The target is the high-potential iron-sulfur protein from Pseudomonadota.

Target sequence: MSNEESNESRRRFLKIAAGTAAVAVVAGGLPRMARAADLPHVTDADPTAKALGYVEDNTTTKNPKHKAGDDCSNCQFYSGGPTGYGPCQLFPGKSVSAKGWCVSHSPKKA

Starting minibinder sequence: SIKAAIARLYAMLDEAIELLRKAPPAERKDLIAFIRSLAFAIHYFEEEDKKLEKKGKKSKKERKKLEKEAEETIKIMKKIFKKLKKKVEKALSS

Here is the predicted structure of the unmutated complex.
Amino acid sequence: MSNEESNESRRRFLKIAAGTAAVAVVAGGLPRMARAADLPHVTDADPTAKALGYVEDNTTTKNPKHKAGDDCSNCQFYSGGPTGYGPCQLFPGKSVSAKGWCVSHSPKKA
Amino acid sequence: SIKAAIARLYAMLDEAIELLRKAPPAERKDLIAFIRSLAFAIHYFEEEDKKLEKKGKKSKKERKKLEKEAEETIKIMKKIFKKLKKKVEKALSS
Repeated sequence: MSNEESNESRRRFLKIAAGTAAVAVVAGGLPRMARAADLPHVTDADPTAKALGYVEDNTTTKNPKHKAGDDCSNCQFYSGGPTGYGPCQLFPGKSVSAKGWCVSHSPKKA
Repeated sequence: SIKAAIARLYAMLDEAIELLRKAPPAERKDLIAFIRSLAFAIHYFEEEDKKLEKKGKKSKKERKKLEKEAEETIKIMKKIFKKLKKKVEKALSS
């Protein structure tokens, strides 16, 4: 049984995990006038990008879950155009490459 | 071990992604926040594990402490995920 009062790192993780499911939304200091081209690009400094294996060019990934042709432009969570960069629900306030890919890829459904 | 705990966190991440794929739009926001929190936890434990690997056997106490932190993190994340799964299941069955 853990000592709830003795571990500063654990308290930080608990606050993140339990406290604010919508933290990215609350950090909505991003201007509403932001366009897909204006949003900062996701980088490998983003822990979500690392954990999801995000790549800017889907042809460079060796991830066995990647199927040929899968990229952000045909993903249900991507809301940008067919080229360039655009928003993705997994990366609030940032943009992903339309030709990129991550393990969250899900084909658009009718 | 710490590597086993990290693997368990990745397994939970995979499960959360599958749930996200089928979740209605209204439920996606909380799942995405959970996925991002889980990704942050994975990143933290991976970085700490790398630091301890450089120390080798000299870091036995630190390694045990990190494993304990990871087990507690898994326990808490599982409780949150259970609630999220129920919420999505209810929304899908409505």

Nothing here comes from a binding measurement; every structure and effect is a prediction.

## Mutant 1

Relative to the working design, initially the starting binder, p.Glu27Gln/p.Phe40Ile/p.Glu72Lys/p.Lys82Glu leaves the predicted association with the target about the same. Binder position 40, in helix 2, trades packing on target Ile16 for packing on Pro47. Position 72, in helix 3, loses its salt bridge to target Arg10, which suggests that this pairing is dispensable. Positions 27 and 82 make no lasting contact before or after. The working design stays.

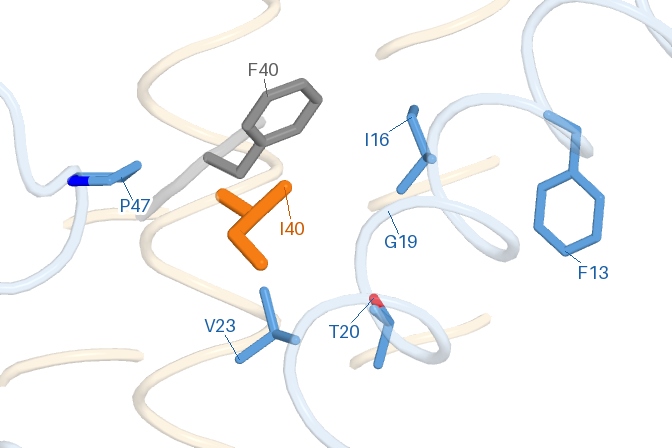
Binder p.Phe40Ile near target Phe13, Ile16 and Pro47, with the old side chain gray, the new one orange and target residues blue. Here and below, any dashes link polar atoms that lie close in one sampled model; a bond that most other predictions lack is treated as absent in the text.

## Mutant 2

With p.Tyr10Gln/p.Asp14Glu/p.Arg21Gln/p.Phe40Leu, the binder is expected to grip about as tightly as the working design. The pose shifts, and helix 1 loses three contacts: position 10 with target Ala51, position 13 with Leu52, and the salt bridge from position 14 to Lys65. Like arginine, binder Gln21 hydrogen-bonds to the target backbone, now at Ser104 and His105, while binder Leu40 rests on target Pro47. The lost contacts may be minor or compensated. Nothing is carried forward.

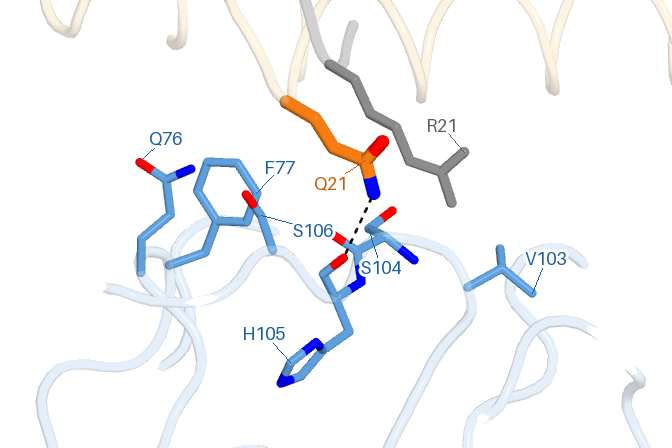
Binder p.Arg21Gln beside target Gln76 and the stretch from Val103 to Ser106.

## Mutant 3

Predicted affinity for the p.Arg21Lys/p.Ile76Lys mutant goes up. Binder Arg21 hydrogen-bonds to the backbone of target Val103 and His105. Lys21 keeps the Val103 bond and the packing on Ser106, adds packing on Ser104, and bonds through its own backbone to target Gln76. The shorter side chain may let helix 1 settle against these loops, although binder Leu13 leaves target Leu52. Binder position 76 has no steady contact either way, but its contribution cannot be separated. This becomes the working design.

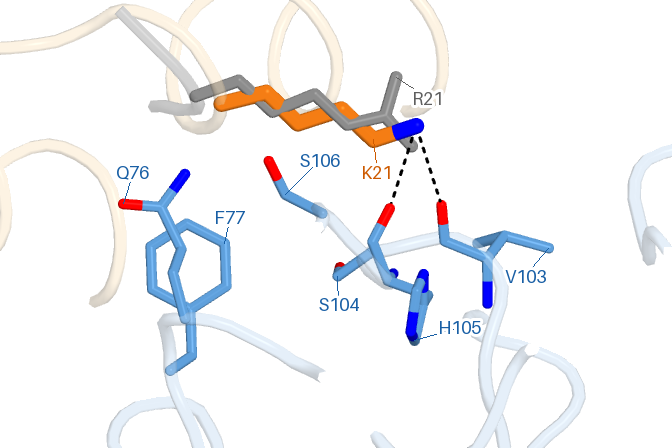
Binder p.Arg21Lys with target Gln76, Val103, Ser104 and Ser106.

## Mutant 4

Relative to the working design, p.Lys21Arg/p.Arg36Tyr/p.Arg63Met/p.Ser93Asn greatly weakens the predicted association. Restoring binder Arg21 forfeits the contacts with target Gln76 and Ser104. Binder Tyr36 preserves arginine's bond to the target Leu90 backbone and its packing on Pro92, and also reaches Thr48. In the shifted pose, however, binder Ile32 leaves target Leu90, while binder Lys76 meets target Phe13. Positions 63 and 93 stay out of contact. The rigid ring at 36 may seat helix 2 less well, but the reversion could share the cost.

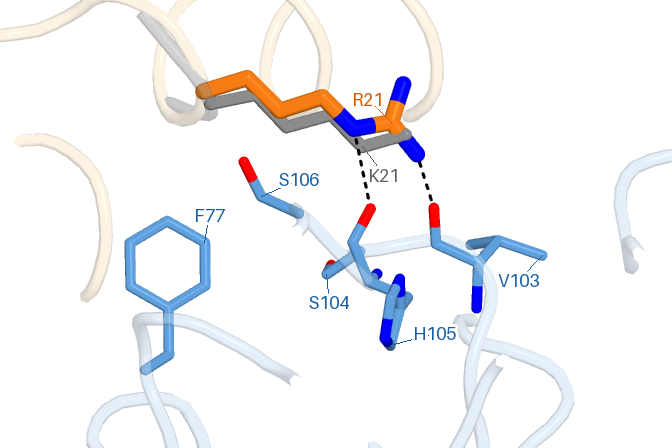
Binder p.Lys21Arg near target Val103, His105 and Ser106, with the old binder laid onto the new pose.

## Mutant 5

Once p.Leu20Tyr/p.Arg36Met is made, the modelled grip is far looser than the working design's. Binder Leu20 packs on target Phe77 and Leu90; tyrosine keeps Phe77 but swaps Leu90 for a hydrogen bond to Gln89. Binder Met36 still touches target Pro92 but has no side-chain donor for the Leu90 backbone. The binder moves, losing the bonds from Lys21 and Arg28 to target Gln76 and the packing of Tyr10 on target Ala51. One new polar contact apparently cannot repay these losses.

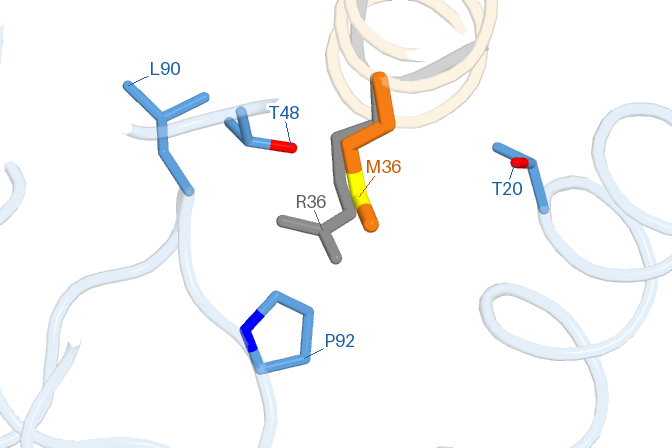
Binder p.Arg36Met near target Thr48, Leu90 and Pro92, with the old binder laid onto the new pose.

## Mutant 6

Predicted affinity for p.Lys21Glu/p.Phe40Leu falls sharply. Binder Glu21 retains only the packing on target Ser106, and its carboxylate cannot donate a hydrogen bond to a backbone carbonyl as lysine can. The shifted binder also loses the salt bridge from Asp14 to target Lys65, though its Leu13 regains target Leu52. Binder Leu40 keeps target Pro47 and adds Ile16. Since that leucine was tolerated in mutant 2, the charge reversal is the likelier cause.

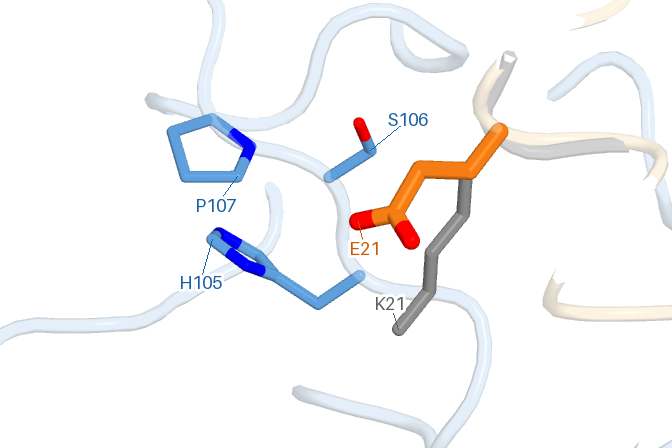
Binder p.Lys21Glu near target His105, Ser106 and Pro107, with the old binder laid onto the new pose.

## Mutant 7

Compared with the working design, p.Ile17Ala/p.Phe40Tyr makes little difference to the predicted association. Binder Ile17 packs on target Leu52, Val103 and Ser104, which alanine only grazes. Meanwhile, binder Tyr40 extends from target Pro47 to Phe13 and Ile16, and binder Leu13 and Ile35 both reach target Leu52. Binder Glu18 replaces Asp14 as the partner of target Lys65. Gains and losses may simply cancel, and the working design is unchanged.

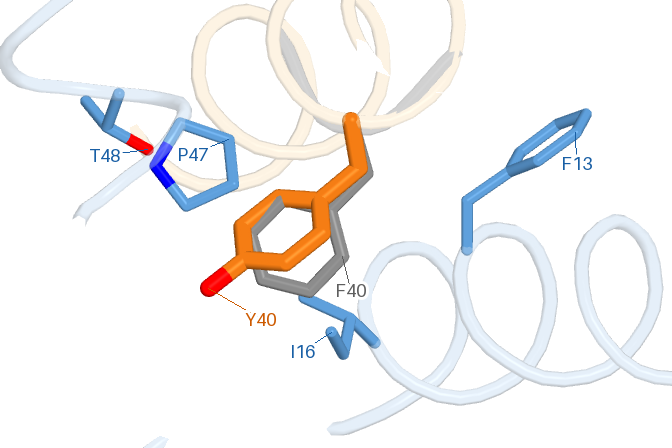
Binder p.Phe40Tyr with target Phe13, Ile16 and Pro47, with the old binder laid onto the new pose.

## Mutant 8

With p.Ile17Leu/p.His43Asn, the binder is predicted to hold the target more loosely than the working design does. Binder Leu17 keeps target Leu52 and Ser104 but misses Val103, and the shifted pose breaks the backbone bond from binder Lys21 to target Gln76. Binder Asn43 stays on target Pro47 and adds a hydrogen bond to Lys50. Leucine's different branching may suit the site less well, though neither substitution is tested alone.

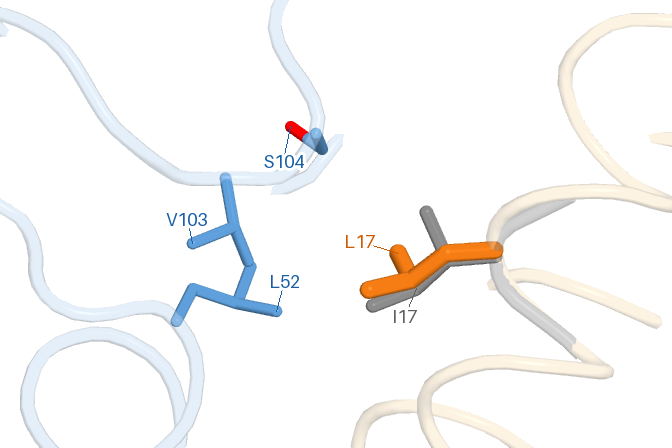
Binder p.Ile17Leu against target Leu52, Val103 and Ser104, with the old binder laid onto the new pose.

## Mutant 9

Predicted affinity for p.Tyr10Phe/p.Leu13Tyr/p.Ala39Leu/p.Phe40Leu drops steeply. The complex cannot be modelled reliably, so its new contacts are unknown. In the working design, binder Tyr10 and Leu13 lie on target Ala51, binder Ala39 on target Thr48, and binder Phe40 on target Pro47. Enlarging both 13 and 39 plausibly crowds this short target helix.

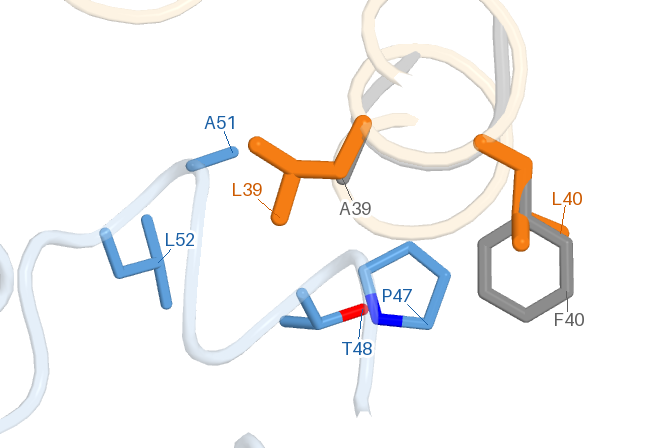
Binder p.Ala39Leu/p.Phe40Leu laid onto the earlier design's pose, near target Pro47, Thr48 and Ala51.

## Mutant 10

Against the working design, p.Leu13Val/p.Ala39Val weakens the computed association by a wide margin. Binder Val13 leaves target Ala51 and only brushes Leu52. Binder Val39 spreads from target Thr48 onto Pro47 and Ala51, and binder Arg36 gains a hydrogen bond to Thr48 as the pose shifts. The added contacts do not explain the decline. Valine may be too short at 13 and too bulky at 39, and it is less favorable in a helix than either original residue.

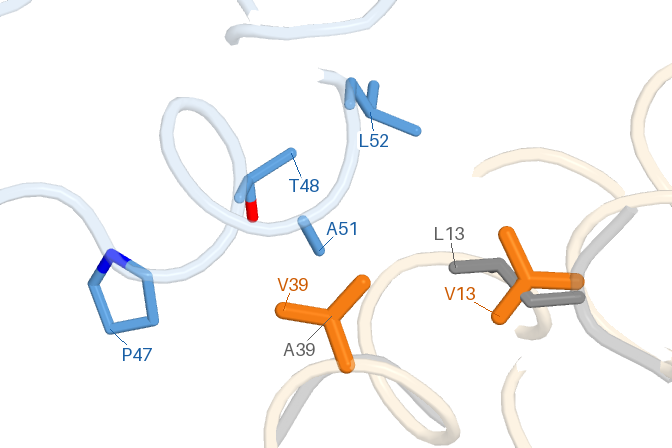
Binder p.Leu13Val/p.Ala39Val around target Pro47, Thr48, Ala51 and Leu52, with the old binder laid onto the new pose.

## Mutant 11

Once p.Leu13Phe/p.Leu20Phe/p.Lys21Asn/p.Ala39Ile is made, the expected grip is much weaker than the working design's. No trustworthy pose emerges. The substitutions add bulk where the binder meets target Ala51, Thr48, Phe77 and Leu90, and shorten the side chain that reaches the target Val103 backbone. Crowding and lost reach are both possible causes.

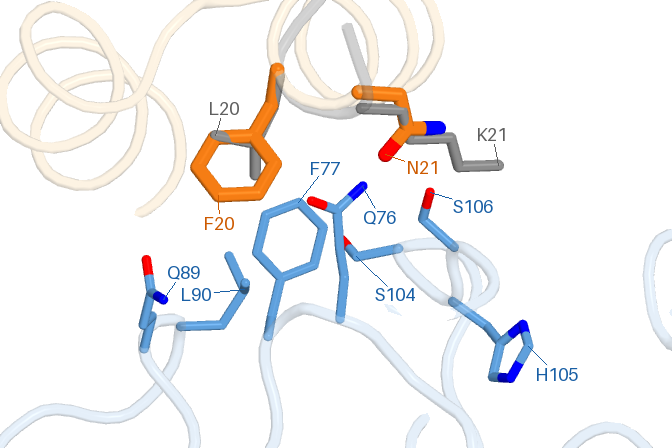
Binder p.Leu20Phe/p.Lys21Asn laid onto the earlier design's pose, near target Gln76, Phe77, Leu90 and Ser106.

## Mutant 12

Predicted affinity for p.Lys21Arg/p.Phe40Ile/p.Glu53Lys/p.Lys76Val goes down. As the pose shifts, binder Arg21 again bonds to the target Val103 and His105 backbone while missing Gln76 and Ser104. Binder Ile40 keeps target Pro47 and adds Ala22, binder Val76 picks up target Phe13, and position 53 touches nothing steadily. The result fits a preference for lysine at 21, although both substitutions from mutant 3 are replaced together.

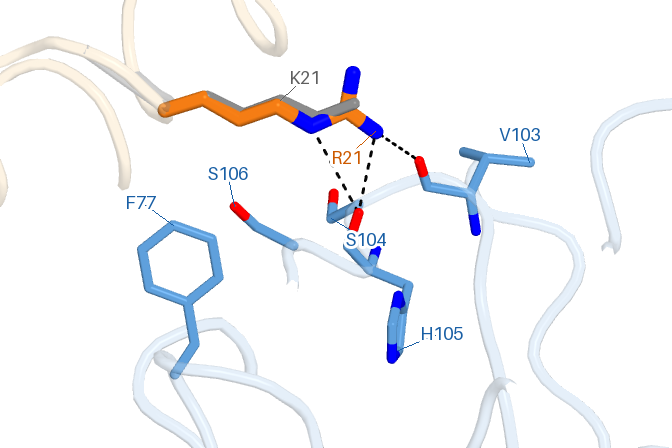
Binder p.Lys21Arg beside target Phe77, Val103 and His105, with the old binder laid onto the new pose.

## Mutant 13

Relative to the working design, p.Leu13Phe/p.Arg28Lys/p.Arg36Gln/p.Phe40Thr markedly weakens the modelled association. Binder Lys28 stays on target Phe77 but loses arginine's bond to Gln76. Binder Gln36 keeps the bond to the target Leu90 backbone but leaves Pro92, and binder Thr40 scarcely reaches target Pro47. Binder Phe13 adds target Leu52 and binder Ala39 adds Pro47, while binder Ile17 loses target Val103. The two arginines probably matter because they combine packing with hydrogen bonding, and each replacement does only one.

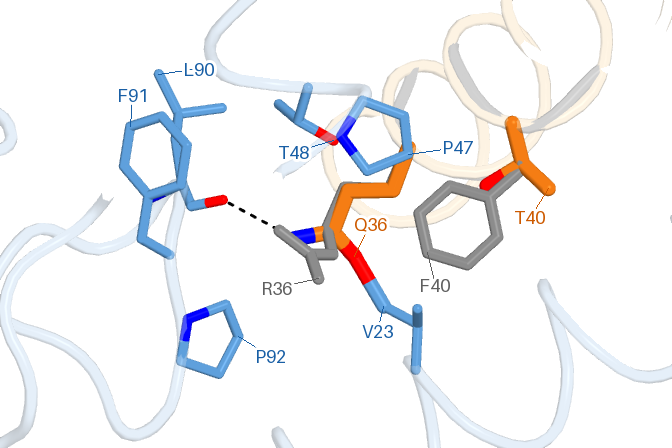
Binder p.Arg36Gln/p.Phe40Thr near target Pro47, Leu90 and Pro92, with the old binder laid onto the new pose.

## Mutant 14

With p.Ile17Ser/p.Lys21Gln, the predicted hold is looser than the working design's. Binder Ser17 hydrogen-bonds to target Ser104 but gives up Leu52 and Val103. Binder Gln21 keeps the Gln76 and Ser106 contacts on the target, moves its other bond from Val103 to His105, and leaves Ser104. Binder Leu13 and Ile35 reach target Leu52 in the shifted pose, but neither substituted residue now engages Val103, which may account for the decline.

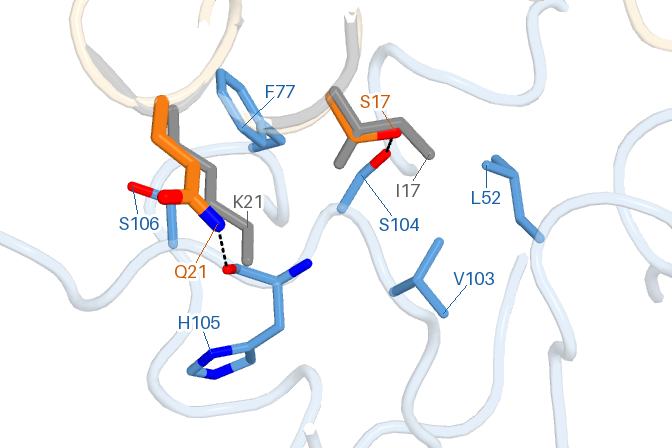
Binder p.Ile17Ser/p.Lys21Gln near target Leu52, Val103, Ser104 and His105, with the old binder laid onto the new pose.

## Mutant 15

Predicted affinity for p.Leu13Ile/p.Leu20Phe/p.Arg36Lys/p.Ala39Glu is far lower. The pose is too uncertain for contacts to be read. All four binder positions normally touch the target, at Ala51, Phe77, Leu90, Pro92 and Thr48. Glutamate at 39 would put bulk and charge where only a methyl group meets Thr48, but any of the four substitutions could contribute.

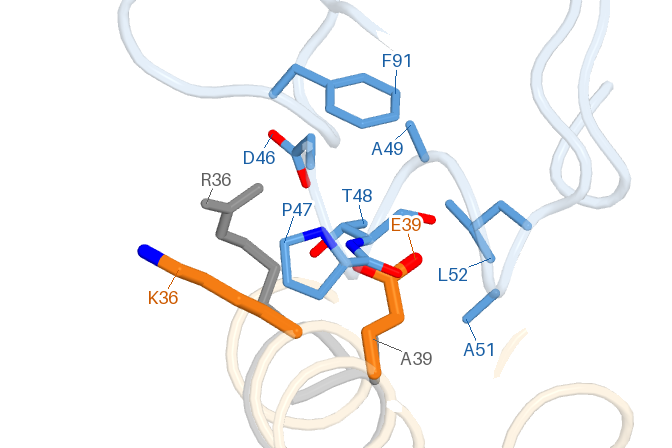
Binder p.Arg36Lys/p.Ala39Glu laid onto the earlier design's pose, near target Asp46, Thr48 and Phe91.

## Mutant 16

Relative to the working design, p.Lys22Arg/p.His43Ile/p.Glu53Val/p.Glu72Lys strengthens the predicted association. Binder His43 packs only on target Pro47, whereas Ile43 covers Pro47, Lys50 and Ala51. The pose shifts so that binder Leu13 regains target Leu52 and binder Arg36 bonds to target Thr48, while binder Tyr10 leaves Ala51. Positions 22, 53 and 72 make no lasting contact. Nonpolar packing at 43 is therefore the likeliest source of the gain, though it is not isolated. This becomes the working design.

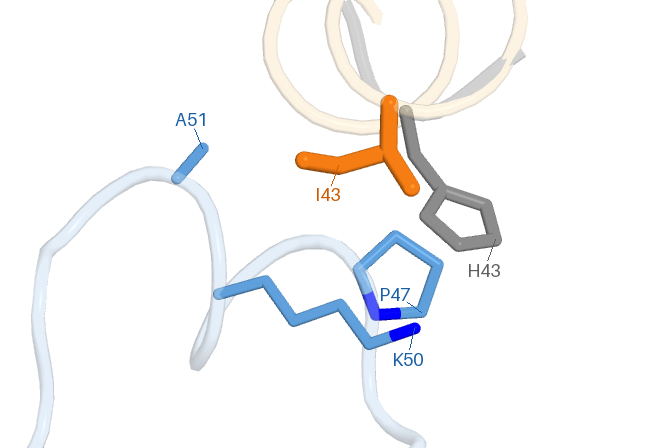
Binder p.His43Ile against target Pro47, Lys50 and Ala51, with the old binder laid onto the new pose.

## The final design

The best design overall is mutant 16, which carries p.Arg21Lys/p.Lys22Arg/p.His43Ile/p.Glu53Val/p.Glu72Lys/p.Ile76Lys. It is predicted to bind far better than the starting binder, with a confidently modelled interface.

Final sequence: SIKAAIARLYAMLDEAIELLKRAPPAERKDLIAFIRSLAFAIIYFEEEDKKLVKKGKKSKKERKKLEKEAEKTIKKMKKIFKKLKKKVEKALSS

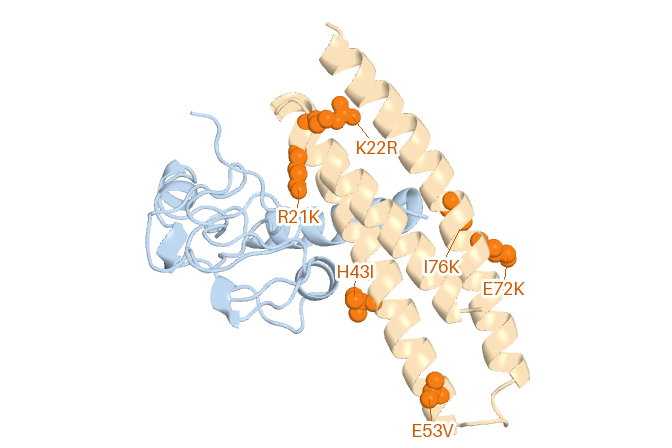
The whole final complex, with the target pale blue, the binder pale orange and side chains that differ from the start as orange spheres.

## What the predictions favor

Against the target helix from Pro47 to Leu52, the predictions favor close nonpolar packing from binder Leu13, Ala39 and Ile43. Position 40 is more forgiving, with phenylalanine, isoleucine, leucine and tyrosine all tolerated in some background. Binder Ile17 links target Leu52 to Val103 and Ser104, and alanine matches it only in a mutant that also carries Tyr40.

At the target's loops, they favor binder Leu20 on target Phe77 and Leu90, with binder Ile32 on target Gln89 and Leu90. Long, positively charged donors complete this side: binder Lys21 for target Gln76 and the Val103 to Ser106 stretch, binder Arg28 for target Gln76 and Phe77, and binder Arg36 for target Thr48, Leu90 and Pro92. The salt bridge from binder Asp14 to target Lys65 persists but appears less important.

The predictions argue against an acid at 21, aromatic rings at 20, anything larger than alanine at 39, and replacing Leu13 or Arg36. Each of these was tried only alongside other substitutions, so the warnings reflect patterns rather than isolated effects.